# Substitutions in an antibody Fv against a HicA family toxin

The target is a bacterial type II toxin-antitoxin system HicA family toxin: MPKKIRELIRELGNSGFYEISRAGKGSHRKFAHLNYSGSVTVSGNPSDDAKPYQEKQVRIASEVTKS

The starting Fv, with heavy (HC) and light (LC) chains each numbered sequentially, is: VH: QVQLVQSGAEVKKPGSSVKVSCKASGGILRNLTIGWVRQAPGQGLEWVGSVKLITGTTNYARKFQGRVTITADKSSNIAYMELTSLRFEDTAVYYCARDLLLPDDETGRDIILTIPVWGQGTTVTVSS VL: QSALTQPPSASGSPGQSVTISCTGTYNSNGDRGYVSWYQQHAGKVPKLMIFEDNRRTSGVPDRFSGSKSGNTASLTVSGLQAEDEADYYCSSSGSGGTTLVFGGGTKLTVL

Here is the predicted structure of the unmutated complex.
């Protein structure tokens, strides 16, 4: 069962990721974490179904930033 | 969670060169950027330059252009900073640091957001 | 390369607030840089306190706050405590964002 984009954003937030102000336009939102190399870009409306690559990207980012 | 461990202190003569190493371990090592910052005794912090470990891409502060070479060995996750033609004024603590980058969609370049992780520092003393 | 200007010193008594300025946060192309603040106690490595202008790192008390308006960033330390005595450095992205510039540093004394 695919997750919603808002669920992915919540998972990022629960892992300590924050949305970067002054970055991205439209539906592309960028998230950073001090312990994560790079950023995570999440596209799509919060109510949309996430694509498999988005779920994987967020899962990996969340796992590697857990203590 | 990434940890940076630097090589030991160096004493060098004017006109010689020094090469300081910085090994990254722990945490996520993919796509790391290692920066170098120095601090002369009683002075402030100076950014020297950086290298992306995977690509070897470098950026240097203008002040050090031509005298510094920053390299990476991606197989071992070690970055190196070599400073040549040493002067007494190069006496300083040299820190490696992990830079956190943010891709800029407009330029396609990475912006340095902040420096969250610092190595322990390597004292380089230039003395006759 | 852009220069960042900080006052060389600042002071306050325990319990008071002190604000340290950092001017020149626009790079040479007029782009706004992301501002960070670092605390360095004597003989220690710098510690990141504030990043992206006003975000505290984990474990930094909320009495440390950052702000930015125009070309000037500010670090405010409220409720001063003896352990806040340290050197404080701001940083901002340099030209094109690919370099970094530090301010000259501010020595904060708690009276």
């Amino acid at each position: 069962m695919p997750k919603k984009i808002r669920e992915l954003i919540r998972e990022l937030g629960n892992s300590g990721f924050y949305e970067i102000s002054r970055a991205g336009k439209g539906s592309h939102r960028k998230f950073a974490h001090l312990n994560y190399s790079g950023s995570v870009t999440v596209s799509g409306n919060p109510s949309d179904d996430a694509k498999p690559y988005q779920e994987k990207q967020v899962r990996i980012a969340s796992e590697v930033t857990k203590s | 969670q990434v940890q940076l461990v630097q090589s030991g202190a160096e004493v060098k003569k004017p006109g010689s060169s020094v090469k300081v190493s910085c090994k990254a371990s722990g945490g996520i090592l993919r796509n790391l950027t290692i920066g170098w910052v120095r601090q002369a005794p009683g002075q402030g912090l100076e950014w020297v330059g950086s290298v992306k470990l995977i690509t070897g891409t470098t950026n240097y502060a203008r002040k050090f252009q031509g005298r510094v070479t920053i390299t990476a060995d991606k197989s071992s996750n070690i970055a190196y900073m070599e400073l040549t033609s040493l002067r007494f004024e190069d006496t300083a603590v040299y820190y490696c640091a992990r830079d956190l980058l943010l891709p800029d969609d407009e330029t396609g370049r990475d912006i340095i957001l902040t420096i969250p992780v610092w190595g322990q520092g390597t004292t380089v003393t230039v003395s006759s | 390369q852009s220069a960042l200007t900080q006052p060389p010193s600042a002071s306050g008594s325990p319990g008071q607030s002190v604000t340290i300025s950092c001017t020149g946060t626009y790079n040479s192309n007029g782009d706004r840089g992301y501002v960070s603040w670092y605390q360095q106690h004597a003989g220690k490595v710098p510690k990141l306190m504030i990043f992206e202008d006003n975000r505290r790192t984990s474990g930094v008390p909320d009495r440390f706050s950052g702000s930015k308006s125009g070309n000037t960033a500010s670090l405010t330390v409220s409720g001063l405590q003896a352990e806040d005595e340290a050197d404080y450095y701001c940083s901002s992205s340099g030209s094109g964002g690919t370099t970094l510039v530090f301010g000259g540093g501010t020595k904060l004394t708690v009276l």

All structures and binding outcomes here are predicted, not measured.

## Design 1: HC R98P and LC R55Q

Proline and glutamine replace two arginines whose contacts are unknown, since the starting Fv has no reliable placement on the target. The predicted verdict is a loss. Placement stays uncertain, so contacts offer no explanation, and the start remains the running best.

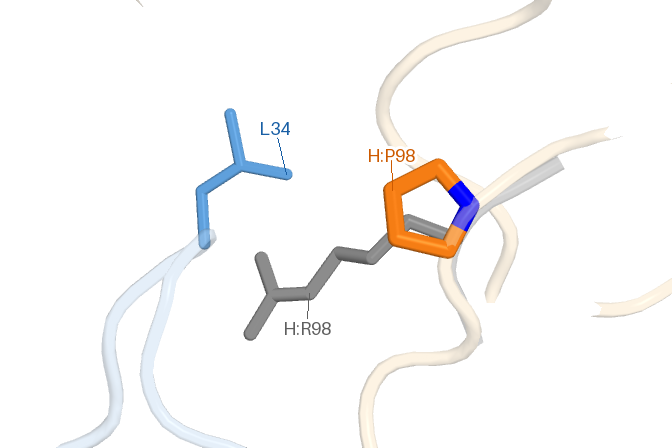
HC R98P near target L34, with the old binder overlaid on the new pose, the old side chain gray, the new orange and the target blue. The close-ups each come from a single predicted structure, whose polar contacts are dashed; a bond that most other predictions lack is treated as absent in the text.

## Design 2: HC L100P, HC D105L and LC R55A

Proline and leucine enter CDR-H3 and alanine enters CDR-L2, again replacing residues without known contacts. If these substitutions are introduced, binding is predicted to weaken. No trustworthy pose emerges to show why, and none is kept.

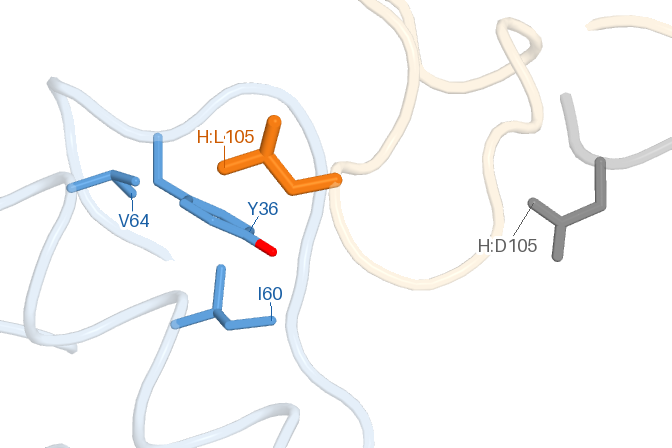
HC D105L near target Y36, I60 and V64, with the old binder overlaid on the new pose.

## Design 3: HC L100H and HC L101T

Adjacent CDR-H3 leucines, with no established partners, become polar. According to the structural model, the pair increases binding, making this the running best.

The Fv now docks credibly. HC H100 hydrogen-bonds to target Y18 and rests against target L34, while HC T101 makes no lasting contact. Histidine may anchor the loop, or threonine may favor a useful loop shape; their effects are not separated.

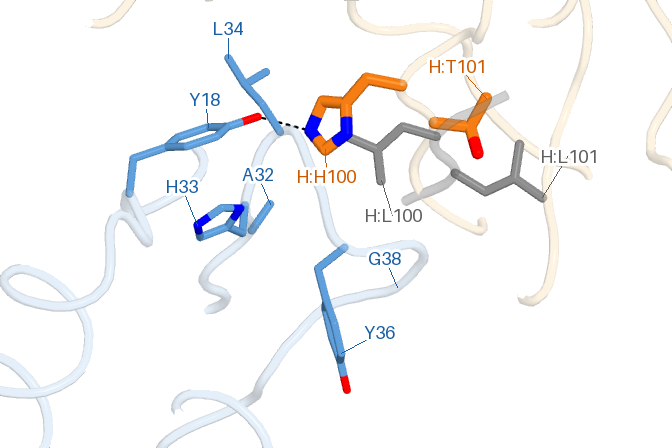
HC L100H and L101T with target Y18, H33 and L34.

## Design 4: HC N31Y and LC R55L

HC N31 hydrogen-bonds through its backbone to target S37, while LC R55 lies against target Y18 and bonds to the target E19 backbone. Tyrosine and leucine are expected to leave the complex about as strong.

HC Y31 touches target S37, and LC L55 retains only target Y18. Contacts elsewhere with target I20, S21 and K25 disappear. New packing may offset these losses, but the running best stays.

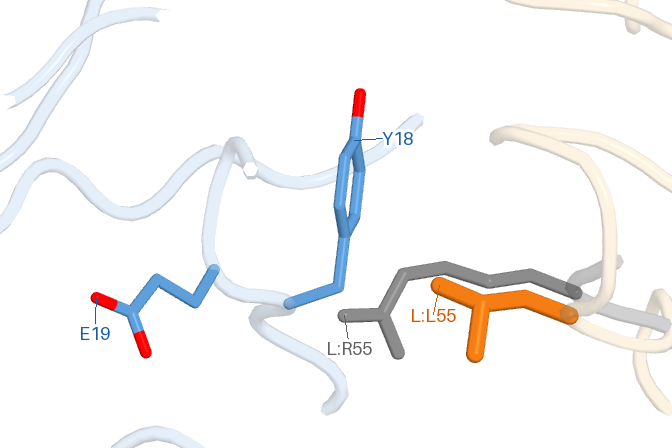
LC R55L with target Y18 and E19.

## Design 5: HC H100L and LC T57R

HC H100, which contacts target Y18 and L34, reverts to leucine. LC T57, a CDR-L2 residue without a steady partner, becomes arginine. What this does is greatly boost predicted binding, and both substitutions join HC T101 in the running best.

HC L100 gives up the hydrogen bond and nestles against target H33 and L34, while LC R57 also reaches target L34. HC I28 and R98 newly engage the target Y36–S37 stretch as HC N31 lets go. Closer packing around the hydrophobic target leucine plausibly helps, though neither substitution can claim the gain alone.

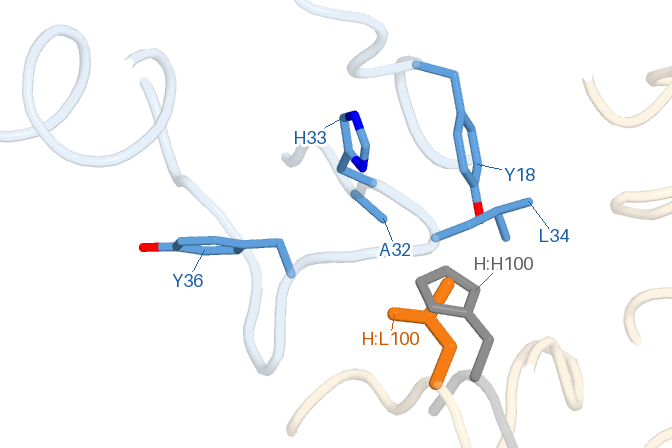
HC H100L with target Y18, H33 and L34.

## Design 6: HC D105L, HC P116A and LC R55W

HC D105 forms a salt bridge with target K30, HC P116 touches target L34, and LC R55 meets target Y18 and E19. Their replacements are expected to weaken the complex severely.

The Fv loses its defined placement, and design 5 stands. Removing a charge pair, trimming a packing residue and adding a bulky ring could each contribute.

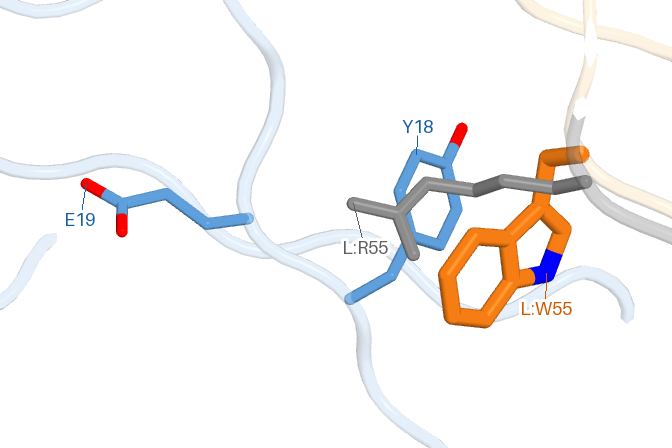
LC R55W with target Y18 and E19.

## Design 7: HC L100Y and HC D105W

Large aromatics replace HC L100, which sits against target H33 and L34, and HC D105, the partner of target K30. Evaluated computationally, the pair hurts binding badly.

No dependable pose remains, perhaps because the rings crowd the interface while the salt bridge is forfeited. Both are discarded.

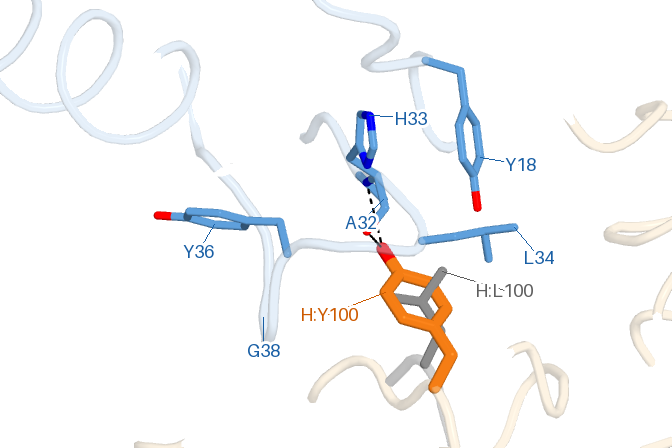
HC L100Y with target Y18, H33 and L34.

## Design 8: HC L100H, HC D105A and LC R55H

Histidines replace HC L100, beside target H33 and L34, and LC R55, beside target Y18 and E19. Alanine replaces the aspartate paired with target K30. The predicted verdict is a large loss, so design 5 remains.

HC H100 regains its bond to target Y18 but misses H33, HC A105 has no steady partner, and LC H55 keeps only target Y18. HC I28 and R98 lose contacts along target Y36–S37. The restored hydrogen bond apparently cannot repay the lost packing and charge pairing.

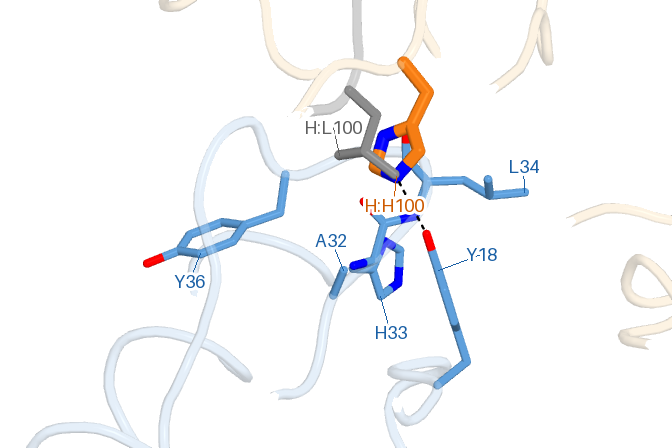
HC L100H with target Y18, H33, L34 and Y36.

## Design 9: HC R98Y, LC G33A and LC R55K

HC R98 hydrogen-bonds to the target backbone at L34 and Y36, LC G33 grazes target R22, and LC R55 contacts target Y18 and E19. If all three are substituted, modelled binding weakens, and the running best holds.

HC Y98 bonds instead to the target backbone at Y36 and S37, and HC L100 slips off target H33. LC A33 makes no steady contact, and LC K55 keeps only target Y18. The rigid tyrosine may shift CDR-H3, though it is not tested alone.

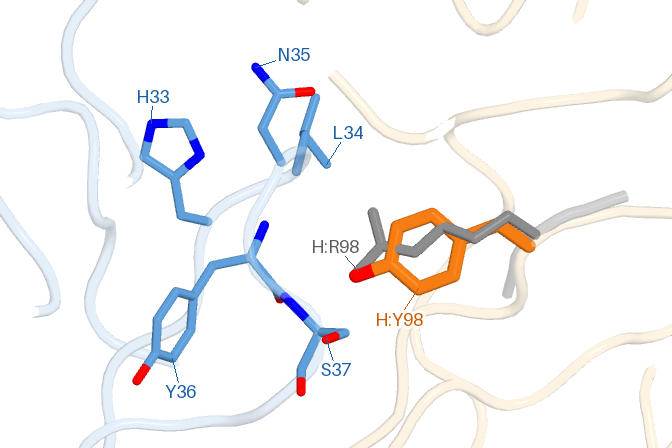
HC R98Y with target L34, Y36 and S37.

## Design 10: HC R98K and LC F51Y

Lysine replaces the arginine bonded to target L34 and Y36, while framework residue LC F51, against target Y18 and L34, gains a hydroxyl. According to the model, binding decreases, so neither is kept.

LC Y51 preserves its contacts, but HC K98 bonds only to target L34. Lysine may be a poor stand-in for arginine's broad hydrogen-bonding group, or the hydroxyl may be costly to bury.

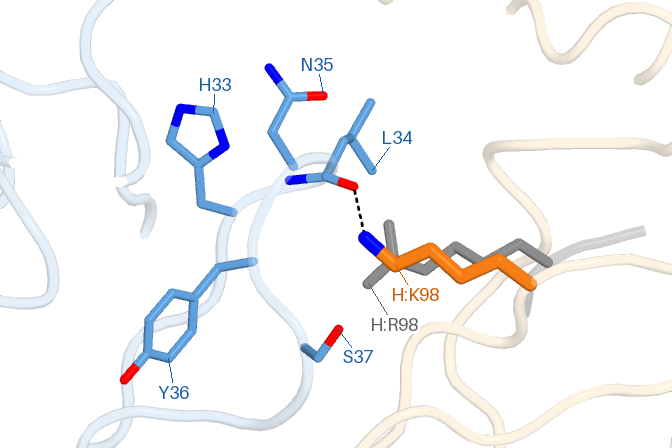
HC R98K with target L34 and Y36.

## Design 11: HC I28P, HC T114G and LC R55I

In CDR-H1, HC I28 leans on target Y36 and V64, and its backbone bonds to target S37. HC T114 brushes target L34, and LC R55 meets target Y18 and E19. These substitutions are expected to weaken the complex sharply.

Docking becomes unreliable, and design 5 stays. Proline lacks a backbone hydrogen-bond donor and glycine adds flexibility, so either might unsettle its loop.

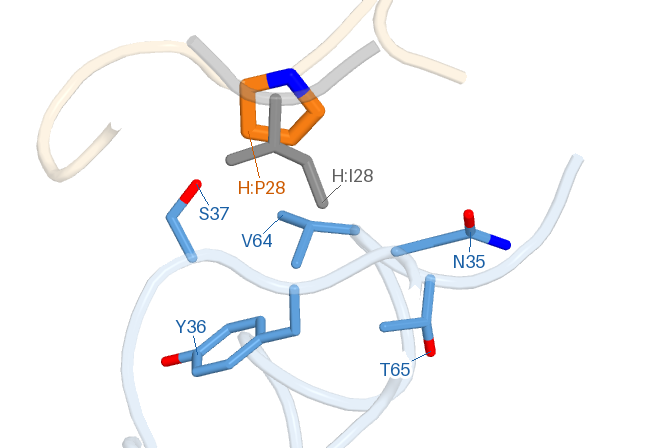
HC I28P with target Y36, S37 and V64.

## Design 12: HC L32I and HC L100R

HC L32 only skims target S37, whereas HC L100 presses against target H33 and L34. What the pair does is greatly reduce predicted binding, and both are dropped.

There is no convincing pose to inspect. A long, charged arginine probably fits poorly where leucine packs, although the branched isoleucine could also disturb CDR-H1.

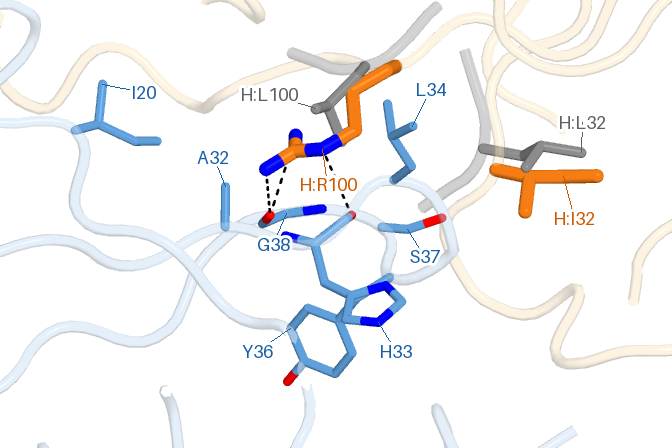
HC L100R and L32I with target H33, L34 and S37.

## Design 13: HC I28N, HC L102F and HC E106D

HC I28 contacts target Y36, S37 and V64, HC L102 touches target I20 and K30, and HC E106 has no steady partner. Evaluated computationally, the substitutions help binding, and this becomes the running best.

HC N28 keeps the old contacts and adds a hydrogen bond to the target S37 backbone. HC F102 extends its packing to target A23, and HC D106 forms a salt bridge with target K25. Together these seem to outweigh the bonds lost from HC R98 to target Y36 and from LC R55 to target E19.

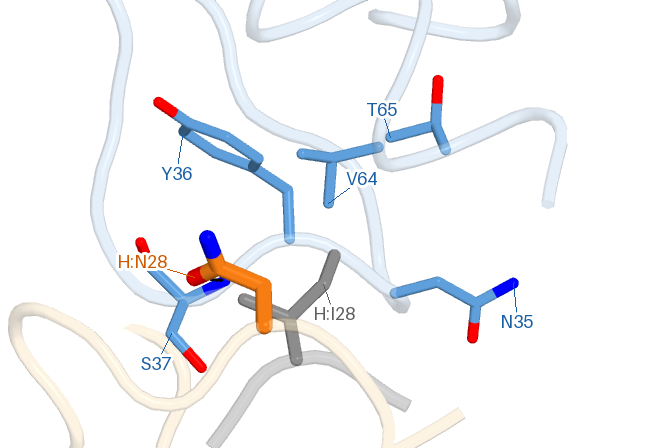
HC I28N with target Y36, S37 and V64.

## Design 14: HC F102V and HC D105L

HC F102 covers target I20, A23 and K30, and HC D105 pairs with that same lysine. The predicted verdict on valine and leucine is a loss, leaving design 13 in place.

HC V102 falls short of target A23, HC L105 merely touches target K30, and HC N28 loses part of its hold on target Y36–S37. Reduced coverage and the missing negative charge are both plausible causes.

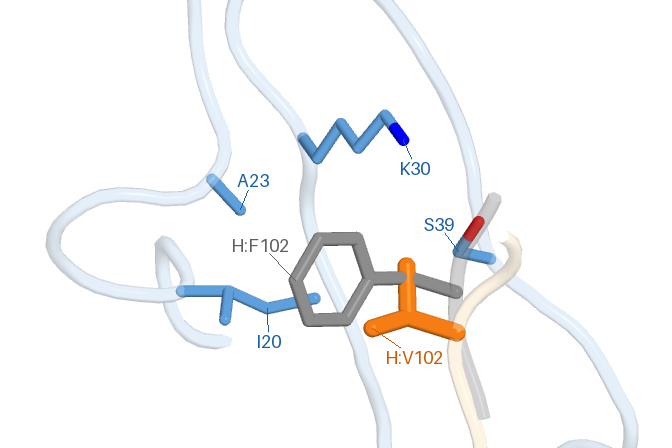
HC F102V with target I20, A23 and K30.

## Design 15: HC F102W and HC P116S

The ring over target I20, A23 and K30 grows, and the proline against target L34 becomes serine. If both are introduced, binding is predicted to weaken, so neither is adopted.

HC W102 reaches nothing new and HC S116 scarcely meets target L34, although HC R98 gains a bond to target S37. Losing proline's packing and rigidity may be responsible, or tryptophan may be too large.

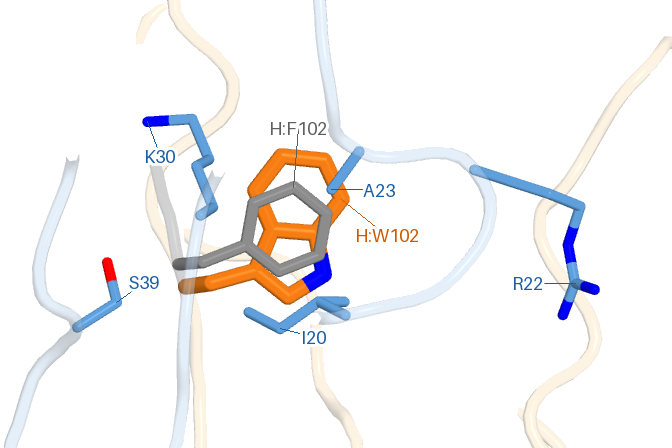
HC F102W with target I20, A23 and K30.

## The resulting Fv

Design 13 is the overall best, carrying HC I28N, L101T, L102F and E106D with LC T57R. It is predicted to bind far better than the start, with moderate confidence in its interface.

Its sequence is: VH: QVQLVQSGAEVKKPGSSVKVSCKASGGNLRNLTIGWVRQAPGQGLEWVGSVKLITGTTNYARKFQGRVTITADKSSNIAYMELTSLRFEDTAVYYCARDLTFPDDDTGRDIILTIPVWGQGTTVTVSS VL: QSALTQPPSASGSPGQSVTISCTGTYNSNGDRGYVSWYQQHAGKVPKLMIFEDNRRRSGVPDRFSGSKSGNTASLTVSGLQAEDEADYYCSSSGSGGTTLVFGGGTKLTVL

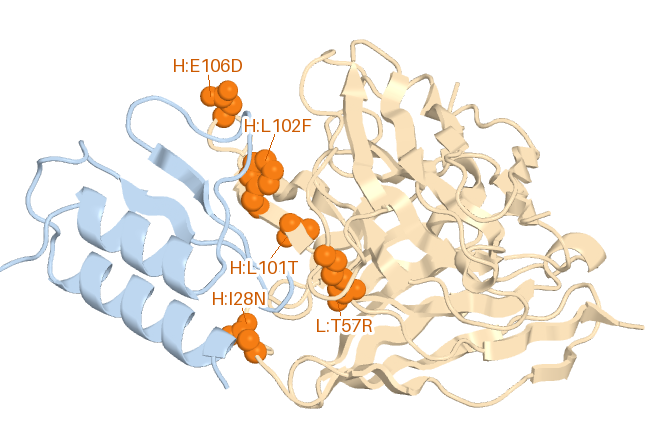
The whole final complex, with the target pale blue, the binder pale orange and side chains that differ from the start as orange spheres.

## What this target wants from a binder

The predictions favor enclosing target L34 with hydrophobic side chains at HC L100, HC P116, LC L48 and LC F51, joined by the long LC R57. Target I20 is likewise covered by HC F102, HC L113 and LC Y34.

They also favor acids facing the target's basic residues: HC D105 for K30, HC D106 for K25 and LC D53 for R22. Hydrogen-bonding side chains at HC N28, HC R98 and LC E52 engage the target's loop backbone at S37, L34 and S21, respectively.

Because substitutions come in groups, the cautions are inferences. The predictions disfavor removing the acid at HC 105, replacing HC R98 or P116, putting proline at HC 28, exchanging HC L100 for proline, tyrosine or arginine, and exchanging HC F102 for valine or tryptophan.